The target was a TfoX family protein from Alphaproteobacteria.

Target sequence: MRRSQDFFEIDLATARKPDFVDFLEAEFNRLVKVETLRFFGGWQFRAAGKQFAILMRDVLYFIADPAMRAELEAAGSQPFSYHKDGRLVVVGRYFSAPDDVMDDIDKLHHWTARAINIS

Starting antibody Fv, with heavy and light chains each numbered sequentially: VH: EVQLVQSGAEVKKPGDSLKISCKGSGYTFDEYAIGWVRQKPGKGLEWMGIISTFLGKERYSPSSLGQVSISVDKSISTAYLQWSSLKASDTAMYYCARIEERYSSGKSSLVFEYWGQGTLVTVSS VL: QSVLTQPPSVSAAPGQKVTISCSGSNSNIGSHGVSWYQQLPETAPKLLIYENNKRPSGIPDRFSGSKSGTSATLGITGLQTGDEADYYCGTLDSSQNTYVFGTGTKVTVL

A model of the two together, with the target as the first chain:
């Protein structure tokens, strides 16, 4: 059993960058210059100073406008959500990448380009 | 333009409760953490804590833990600092700041990029 | 418990250079990027330097930062009366998982 003495989503100590973050960073940089930063216990990706994606609990989410959101929903994507004080909180500007982006790099690049252009 | 606007100065007595606010504008509020910093009369800056405006999770300095509460209402882009029972030693200037988490060469840093104007809290005994 | 130690004050004539040291440890300055903040009289702090030596937009290049080992330094060249202020270093401290500010340095223009 682990003591739960550190429940913070913000990691003030140095955290090792996961291999998956390195992979995403490399693929995103094939499209445009991308900055990778911490984001509340996860990671965020910016192009030209604007966030276009986050990686939270090992799930990639894109920032999506209403048109992109409709397309992502049709592909099976879900909005970002978390529980706070027993209630579900939805952050509807973030939608998960469709499951098949990991098997099809062209799809990853397509959705990445879409998200960057919104920002 | 990025702005953090804090609630006005407070004059209180020991034992009073108090909740002061910090409203952010000109940016997407839950993309950045908010930190609270106090400055007692004639003293330096002291970090009190930080809150994930995205997830509503806070972390306190050892001296602030159990003494204050940090919270956020992201529907109105506002962070709060709250006491249930003020002490004379709580007399200070209180600043909020927008914090950017940076990561470079395997090392994290926090950058207090934009600051509120401060809220002076005076607790007279 | 962690302390970033700065000299209490420094002074120089207009046009001169001052340097401000910030001494820490391996768990703070030695492991994390250092920021510097300027606090003019009766005002909120303002970010001056981040990640040891980077200047945000609008900060003139007469302000510079550097880091060596567990110490950081802020340099101000071409000192102006408008530079009279308190200056603070700040960084993460991984031993306590906290943020820490330096003790502060008052710059006086003679």
């Amino acid at each position: 059993m682990r003591r739960s003495q550190d429940f913070f989503e913000i990691d003030l100590a140095t955290a090792r960058k996961p291999d998956f973050v390195d992979f995403l960073e490399a693929e995103f940089n094939r499209l445009v210059k991308v900055e990778t930063l911490r984001f509340f216990g996860g990671w965020q990706f910016r192009a030209a100073g604007k966030q276009f994606a986050i990686l939270m609990r090992d799930v990639l989410y894109f920032i999506a406008d209403p048109a992109m959101r409709a397309e992502l929903e049709a592909a099976g994507s879900q909005p970002f959500s978390y529980h706070k004080d027993g209630r579900l909180v939805v952050v509807g500007r973030y939608f998960s990448a469709p499951d098949d982006v990991m098997d099809d790099i062209d799809k990853l690049h397509h959705w990445t380009a879409r998200a960057i252009n919104i920002s | 333009e990025v702005q953090l606007v804090q609630s006005g100065a407070e004059v209180k007595k020991p034992g009073d409760s108090l909740k002061i606010s910090c409203k952010g504008s000109g940016y997407t509020f839950d993309e950045y953490a908010i930190g609270w910093v106090r400055q007692k009369p004639g003293k330096g800056l002291e970090w009190m804590g930080i809150i994930s405006t995205f997830l509503g999770k806070e972390r306190y300095s050892p001296s602030s833990l159990g003494q204050v509460s940090i919270s956020v209402d992201k529907s109105i882009s506002t962070a709060y600092l709250q006491w249930s029972s003020l002490k004379a030693s709580d007399t200070a200037m209180y600043y909020c700041a927008r914090i950017e988490e940076r990561y470079s060469s395997g090392k994290s840093s926090l950058v207090f990029e934009y600051w509120g104007q401060g809220t002076l809290v005076t607790v007279s005994s | 418990q962690s302390v970033l130690t700065q000299p209490p004050s420094v002074s120089a004539a207009p046009g001169q250079k001052v340097t401000i040291s910030c001494s820490g440890s391996n768990s703070n300055i030695g492991s994390h990027g250092v920021s510097w903040y300027q606090q003019l009289p009766e005002t909120a702090p303002k970010l001056l330097i981040y990640e040891n030596n980077k200047r945000p937009s609008g900060i003139p290049d007469r302000f510079s930062g550097s880091k060596s080992g567990t110490s950081a330094t802020l340099g101000i060249t071409g000192l102006q009366t408008g530079d009279e202020a308190d200056y603070y270093c700040g960084t993460l401290d991984s031993s306590q998982n906290t943020y820490v500010f330096g003790t502060g340095t008052k710059v006086t223009v003679l």

All structures and effects described here came from computational prediction, and binding was never measured.

## Round 1: heavy position 31

Heavy E31, which lay against target Q51 in CDR-H1, was changed to R. The design ranked far worse, and the starting sequence was kept. The arginine hydrogen-bonded to target Q51 and Y94 but brought a positive charge near target R93, and that repulsion probably outweighed the new bonds.

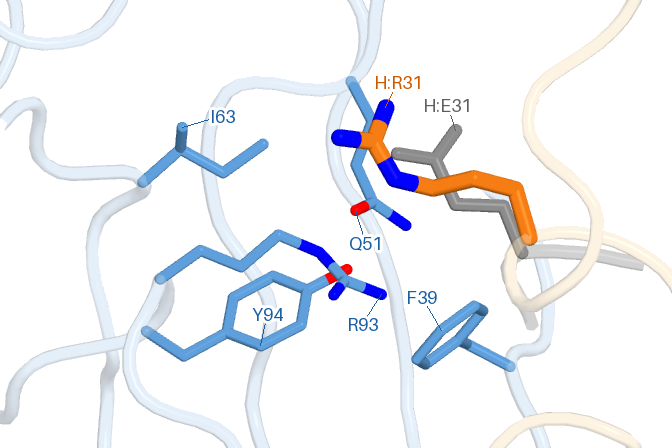
Heavy E to R at position 31 near target Q51, R93 and Y94, with the old side chain gray, the new one orange and target residues blue. Throughout, dashed lines are the polar contacts of just the one model drawn; a bond that most other predictions lack is treated as absent in the text.

## Round 2: heavy position 55

The replacement was L to F at heavy position 55, where the CDR-H2 leucine contacted target F80 and Y82. It gave a predicted gain and became the best design so far. Phenylalanine kept those contacts, reached target F8, F40 and M56, and hydrogen-bonded through its backbone to target K84. The larger ring likely filled this hydrophobic, largely aromatic pocket more completely.

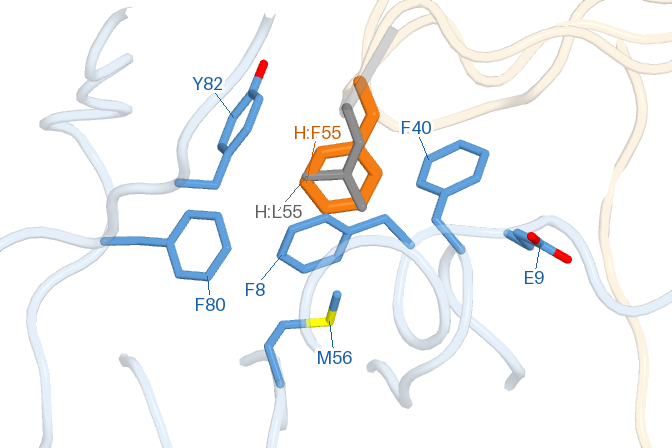
Heavy L to F at position 55 among target F8, F40, M56, F80 and Y82.

## Round 3: heavy position 56

The adjacent heavy G56, which only grazed target K84, became A. The ranking was essentially unchanged, and glycine stayed. The alanine backbone hydrogen-bonded to target K84 while heavy F55 lost its bond to that residue, an apparently even exchange.

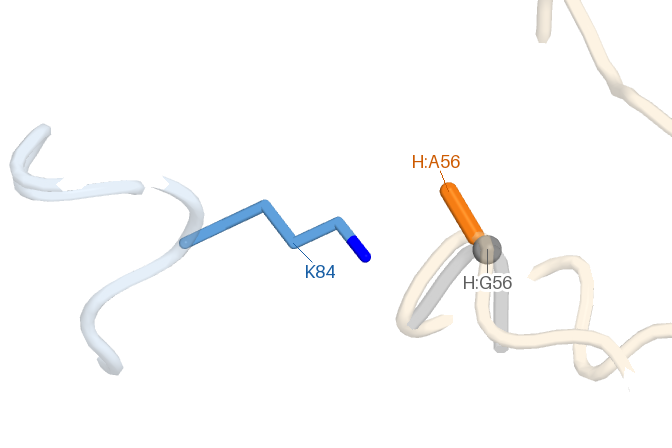
Heavy G to A at position 56 beside target K84.

## Round 4: heavy position 54

Heavy F54 contacted target F39, F40, F80, V91 and Y94, and its backbone hydrogen-bonded to target Y82. Replacing it with L ranked better than the best design so far, and L54 was carried forward with F55.

Leucine gave up target F80 and Y94 but kept the other interactions, while heavy E101 gained a backbone-to-backbone hydrogen bond with target R38. A smaller hydrophobic residue may have let the binder seat better next to the bulky F55.

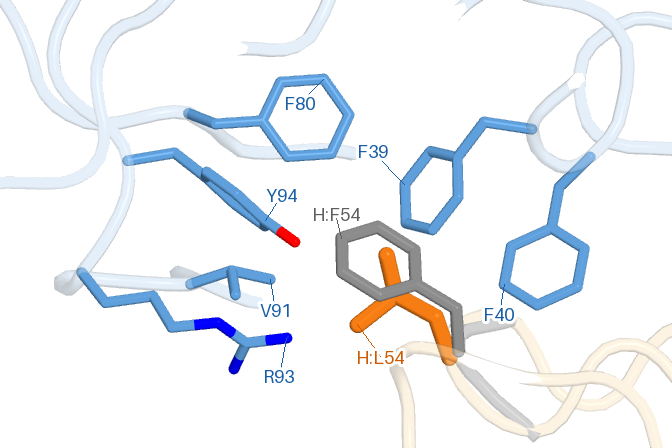
Heavy F to L at position 54 among target F39, F40, F80, V91 and Y94.

## Round 5: light position 31

In CDR-L1, light S31 brushed target T14 and was changed to N. There was no clear predicted gain or loss, so serine remained. Asparagine was just as peripheral, suggesting that neither small polar residue contributed much.

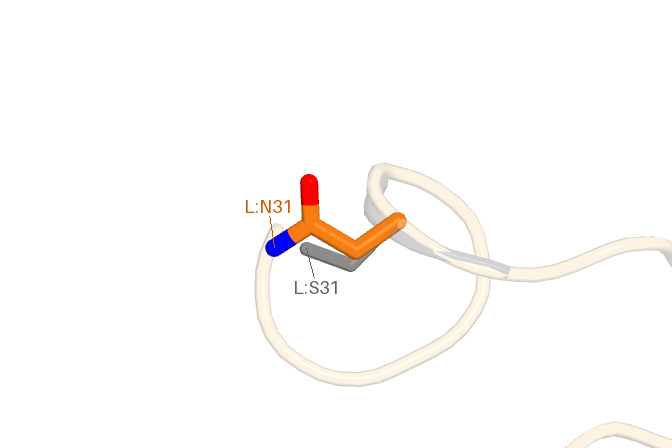
Light S to N at position 31, with no target residue near enough to be drawn.

## Round 6: heavy position 107

This round tested K to Q at heavy position 107, a CDR-H3 residue in marginal contact with target T14. The variant ranked level with the best design so far and was set aside. Glutamine made no consistent target contact, and the lysine's charge appeared dispensable.

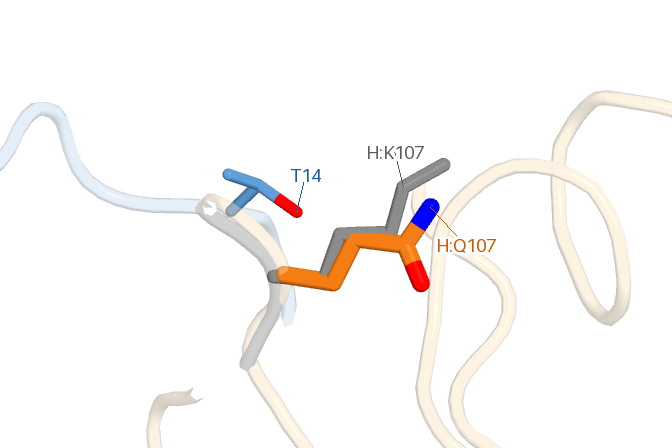
Heavy K to Q at position 107 near target T14.

## Round 7: heavy position 103

Heavy Y103 in CDR-H3 rested against target K17, R38 and W43 and hydrogen-bonded to the backbone of target A15. Its replacement with R produced a large predicted loss and was discarded.

Arginine still touched target K17 and W43, but the A15 bond and R38 contact disappeared, as did the contact between light H32 and target T14. A neutral aromatic ring probably suited this basic patch better than a positive charge close to target K17.

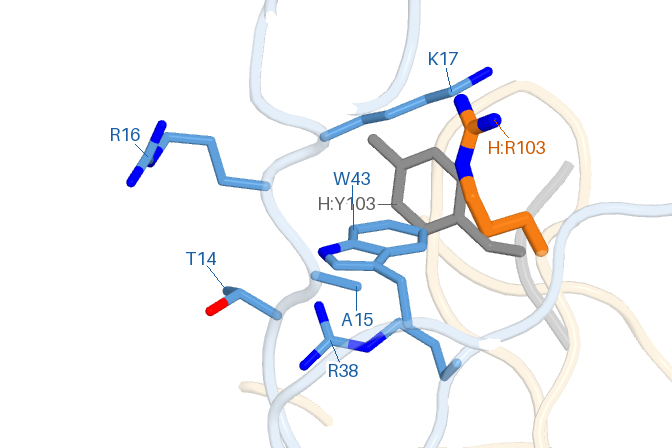
Heavy Y to R at position 103 near target A15, K17, R38 and W43.

## Round 8: heavy position 102

Heavy R102, which formed a salt bridge with target E35 and contacted target L37, was changed to W. The design ranked worse, and arginine was retained. Tryptophan kept only the L37 contact. Heavy K57 gained contact with target F8, but heavy E101 no longer packed against target I10 and F40, so the rigid, bulky ring may have disturbed its neighbor.

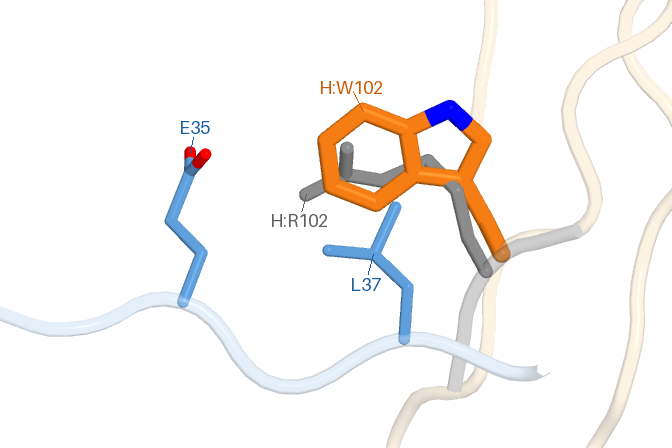
Heavy R to W at position 102 beside target E35 and L37.

## Round 9: heavy position 52

The replacement was S to N at heavy position 52, where the CDR-H2 serine sat against target I10 and F40. A predicted loss followed, and serine stayed. Asparagine preserved these contacts and hydrogen-bonded to the backbone of target F8, but heavy E101 lost its backbone bond with target R38. The larger side chain may have shifted the fit.

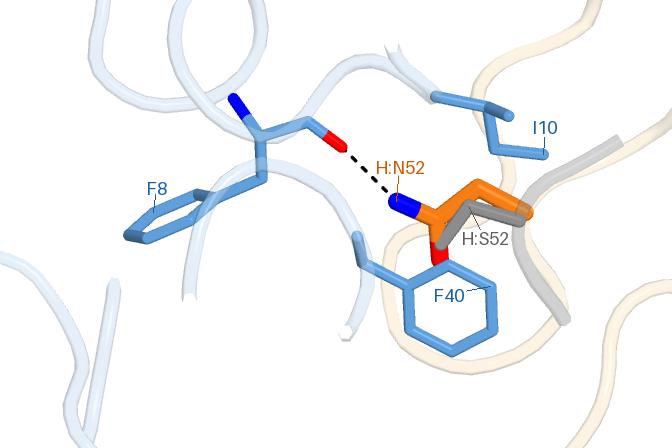
Heavy S to N at position 52 near target F8, I10 and F40.

## Round 10: heavy position 32

Heavy Y32, lying against target R46, became L. The ranking hardly moved, and the replacement was dropped. Leucine only skimmed target F40 and Q44. Heavy E31 took over the salt bridge to target R46 from heavy E100 and added a backbone hydrogen bond to target Q44, which plausibly compensated.

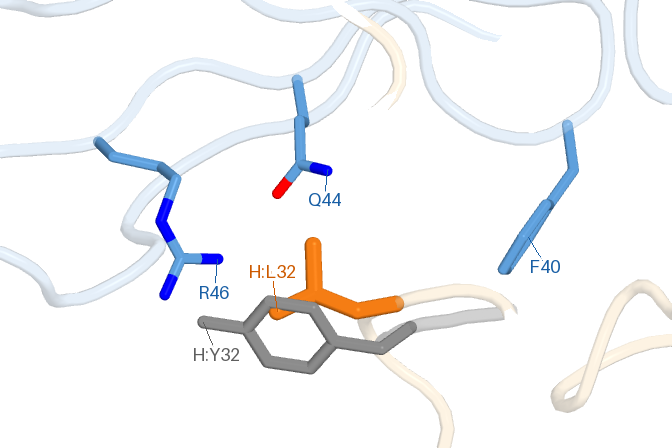
Heavy Y to L at position 32 near target F40, Q44 and R46.

## Round 11: heavy position 53

Heavy T53 made only glancing contact with target F40 and was replaced with G. The predicted effect was neutral, and threonine was kept. Glycine remained at the fringe of target F40, and heavy S108 came against target T14. The threonine side chain seemed to add little.

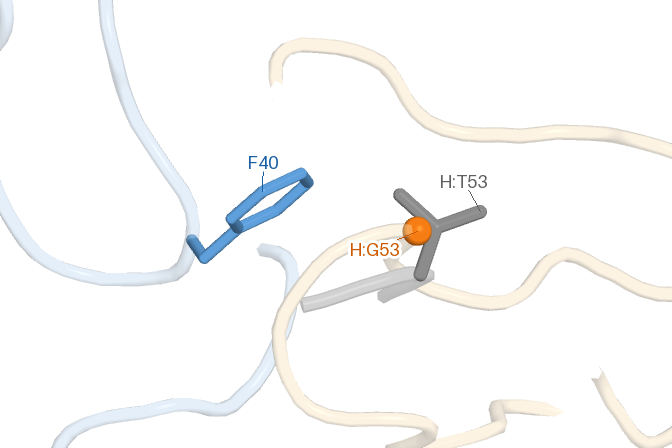
Heavy T to G at position 53 beside target F40.

## Round 12: light position 32

Light H32, which contacted target A13 and T14, was changed to N. The variant ranked about the same and was not adopted. Asparagine hydrogen-bonded to target T14, and heavy S108 gained contact with that residue, perhaps offsetting the lost histidine packing.

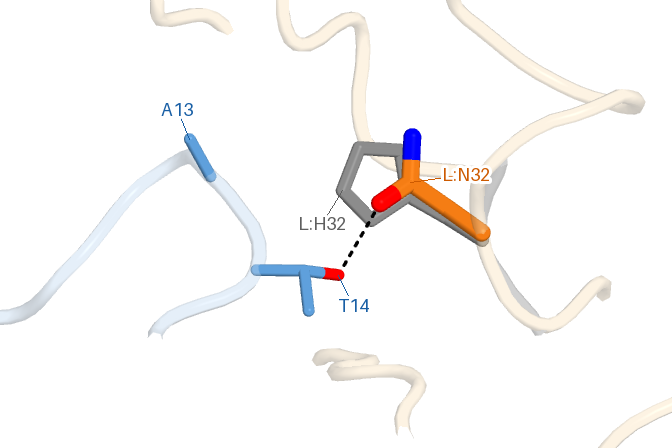
Light H to N at position 32 near target A13 and T14.

## Round 13: heavy position 101

Heavy E101 contacted target I10, R38 and F40, paired its backbone with that of R38, and hydrogen-bonded to the F40 backbone. Changing it to Q gave a predicted loss, so glutamate remained.

Glutamine kept the hydrogen bonds but no longer packed against target I10 or F40. Contacts along target L12 to A15 also rearranged: light N97 gained hydrogen bonds there, while heavy Y103 lost its bond. As the two side chains are similar in size, the negative charge near target R38 may have mattered.

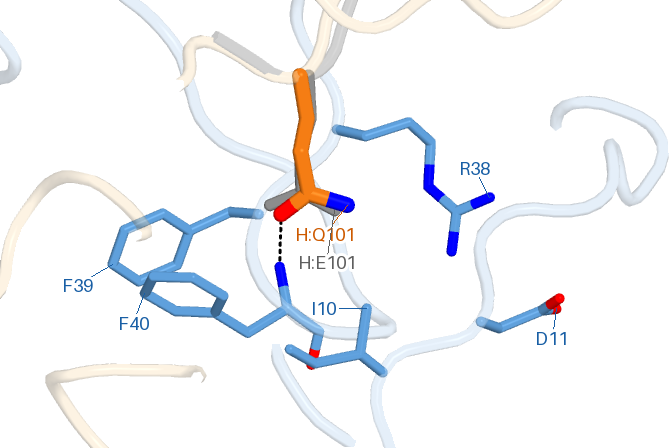
Heavy E to Q at position 101 near target I10, R38 and F40.

## Round 14: heavy position 102

Heavy R102, with its salt bridge to target E35 and contact with target L37, was this time changed to N. The design ranked on a par with the best design so far, which was kept. Asparagine lost the salt bridge and scarcely reached target L37. The loss in round 8 therefore more likely reflected tryptophan's bulk than the missing charge pair.

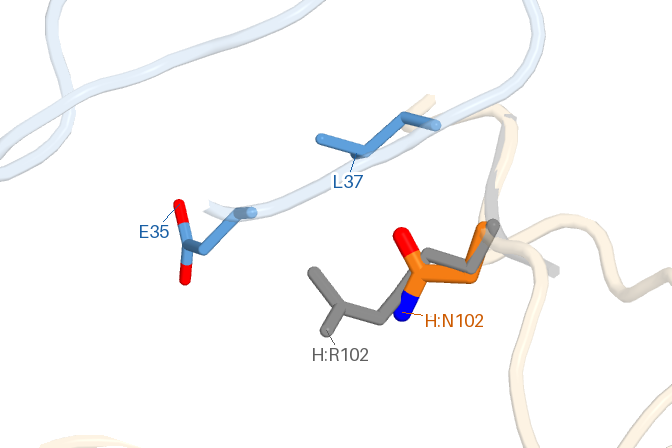
Heavy R to N at position 102 beside target E35 and L37.

## Round 15: heavy position 100

Heavy E100, which contacted target L37 and formed a salt bridge with target R46, became S. The outcome was a near tie, and glutamate stayed. Serine made little contact with target L37, but heavy E31 again picked up target R46, suggesting that either glutamate could supply this charge pair.

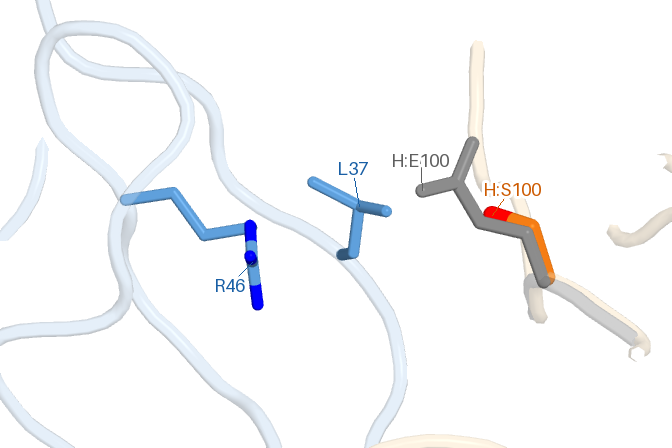
Heavy E to S at position 100 near target L37 and R46.

## Round 16: heavy position 52

Heavy S52, set against target I10 and F40, was replaced with R. The variant ranked far worse and was rejected. Arginine kept those contacts but put a positive charge near target R38, and heavy I50, R59 and E101 lost their interactions with target I10. Together with round 9, this suggested a cramped site where charge repulsion compounded the cost of size.

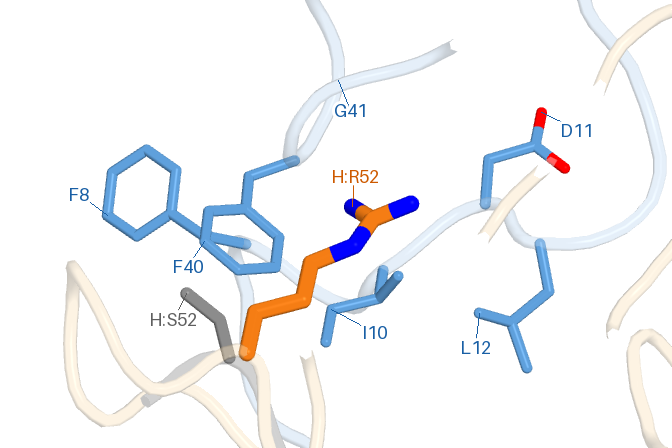
Heavy S to R at position 52 near target F8, I10, L12 and F40.

## Round 17: heavy position 55

The replacement was F to P at heavy position 55, whose ring contacted target F8, F40, M56, F80 and Y82. The predicted loss was large, and phenylalanine was retained. Proline kept target F8, Y82 and the backbone bond to K84, but no longer reached target F40, M56 or F80. It probably left the pocket underfilled and may also have constrained the loop.

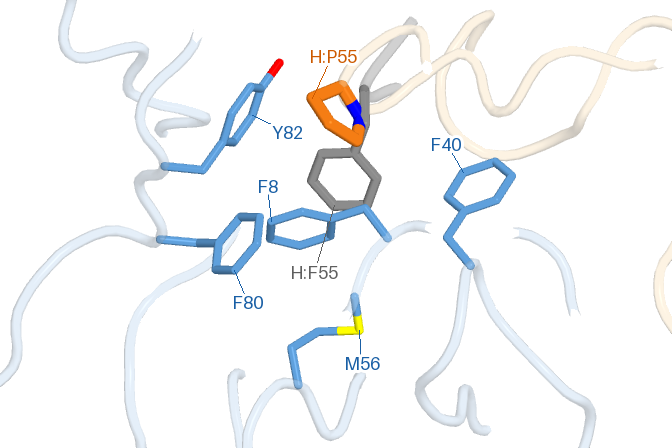
Heavy F to P at position 55 among target F8, F40, M56, F80 and Y82.

## Resulting design and target preferences

The best design overall came from round 4 and carried L to F at heavy position 55 and F to L at heavy position 54. It ranked far better than the start, with a confidently predicted interface.

Final sequence: VH: EVQLVQSGAEVKKPGDSLKISCKGSGYTFDEYAIGWVRQKPGKGLEWMGIISTLFGKERYSPSSLGQVSISVDKSISTAYLQWSSLKASDTAMYYCARIEERYSSGKSSLVFEYWGQGTLVTVSS VL: QSVLTQPPSVSAAPGQKVTISCSGSNSNIGSHGVSWYQQLPETAPKLLIYENNKRPSGIPDRFSGSKSGTSATLGITGLQTGDEADYYCGTLDSSQNTYVFGTGTKVTVL

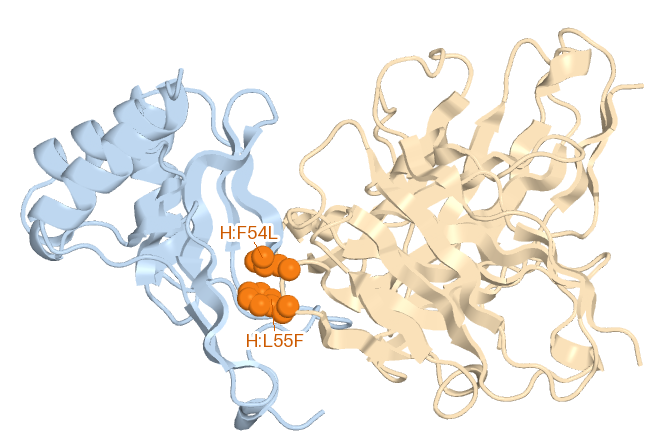
The final complex, with the target pale blue, the binder pale orange and side chains that differ from the start as orange spheres.

The predictions favored an interface carried by heavy CDR-H2 and CDR-H3. The pocket of target F8, F40, M56, F80 and Y82 preferred a large aromatic residue at heavy 55, alongside the smaller leucine at heavy 54 facing target F39, F40 and V91. Also favored were a small serine at heavy 52, glutamate at heavy 101 near target R38, and tyrosine at heavy 103 against target K17, R38 and W43.

Heavy positions 32, 53, 56, 100 and 107 and light positions 31 and 32 tolerated the replacements tried, and heavy 102 tolerated asparagine. The predictions argued against added bulk at heavy 52, tryptophan at heavy 102, proline at heavy 55 and removing the charge at heavy 101. Most consistently, they disfavored new positive charges near target K17, R38 or R93.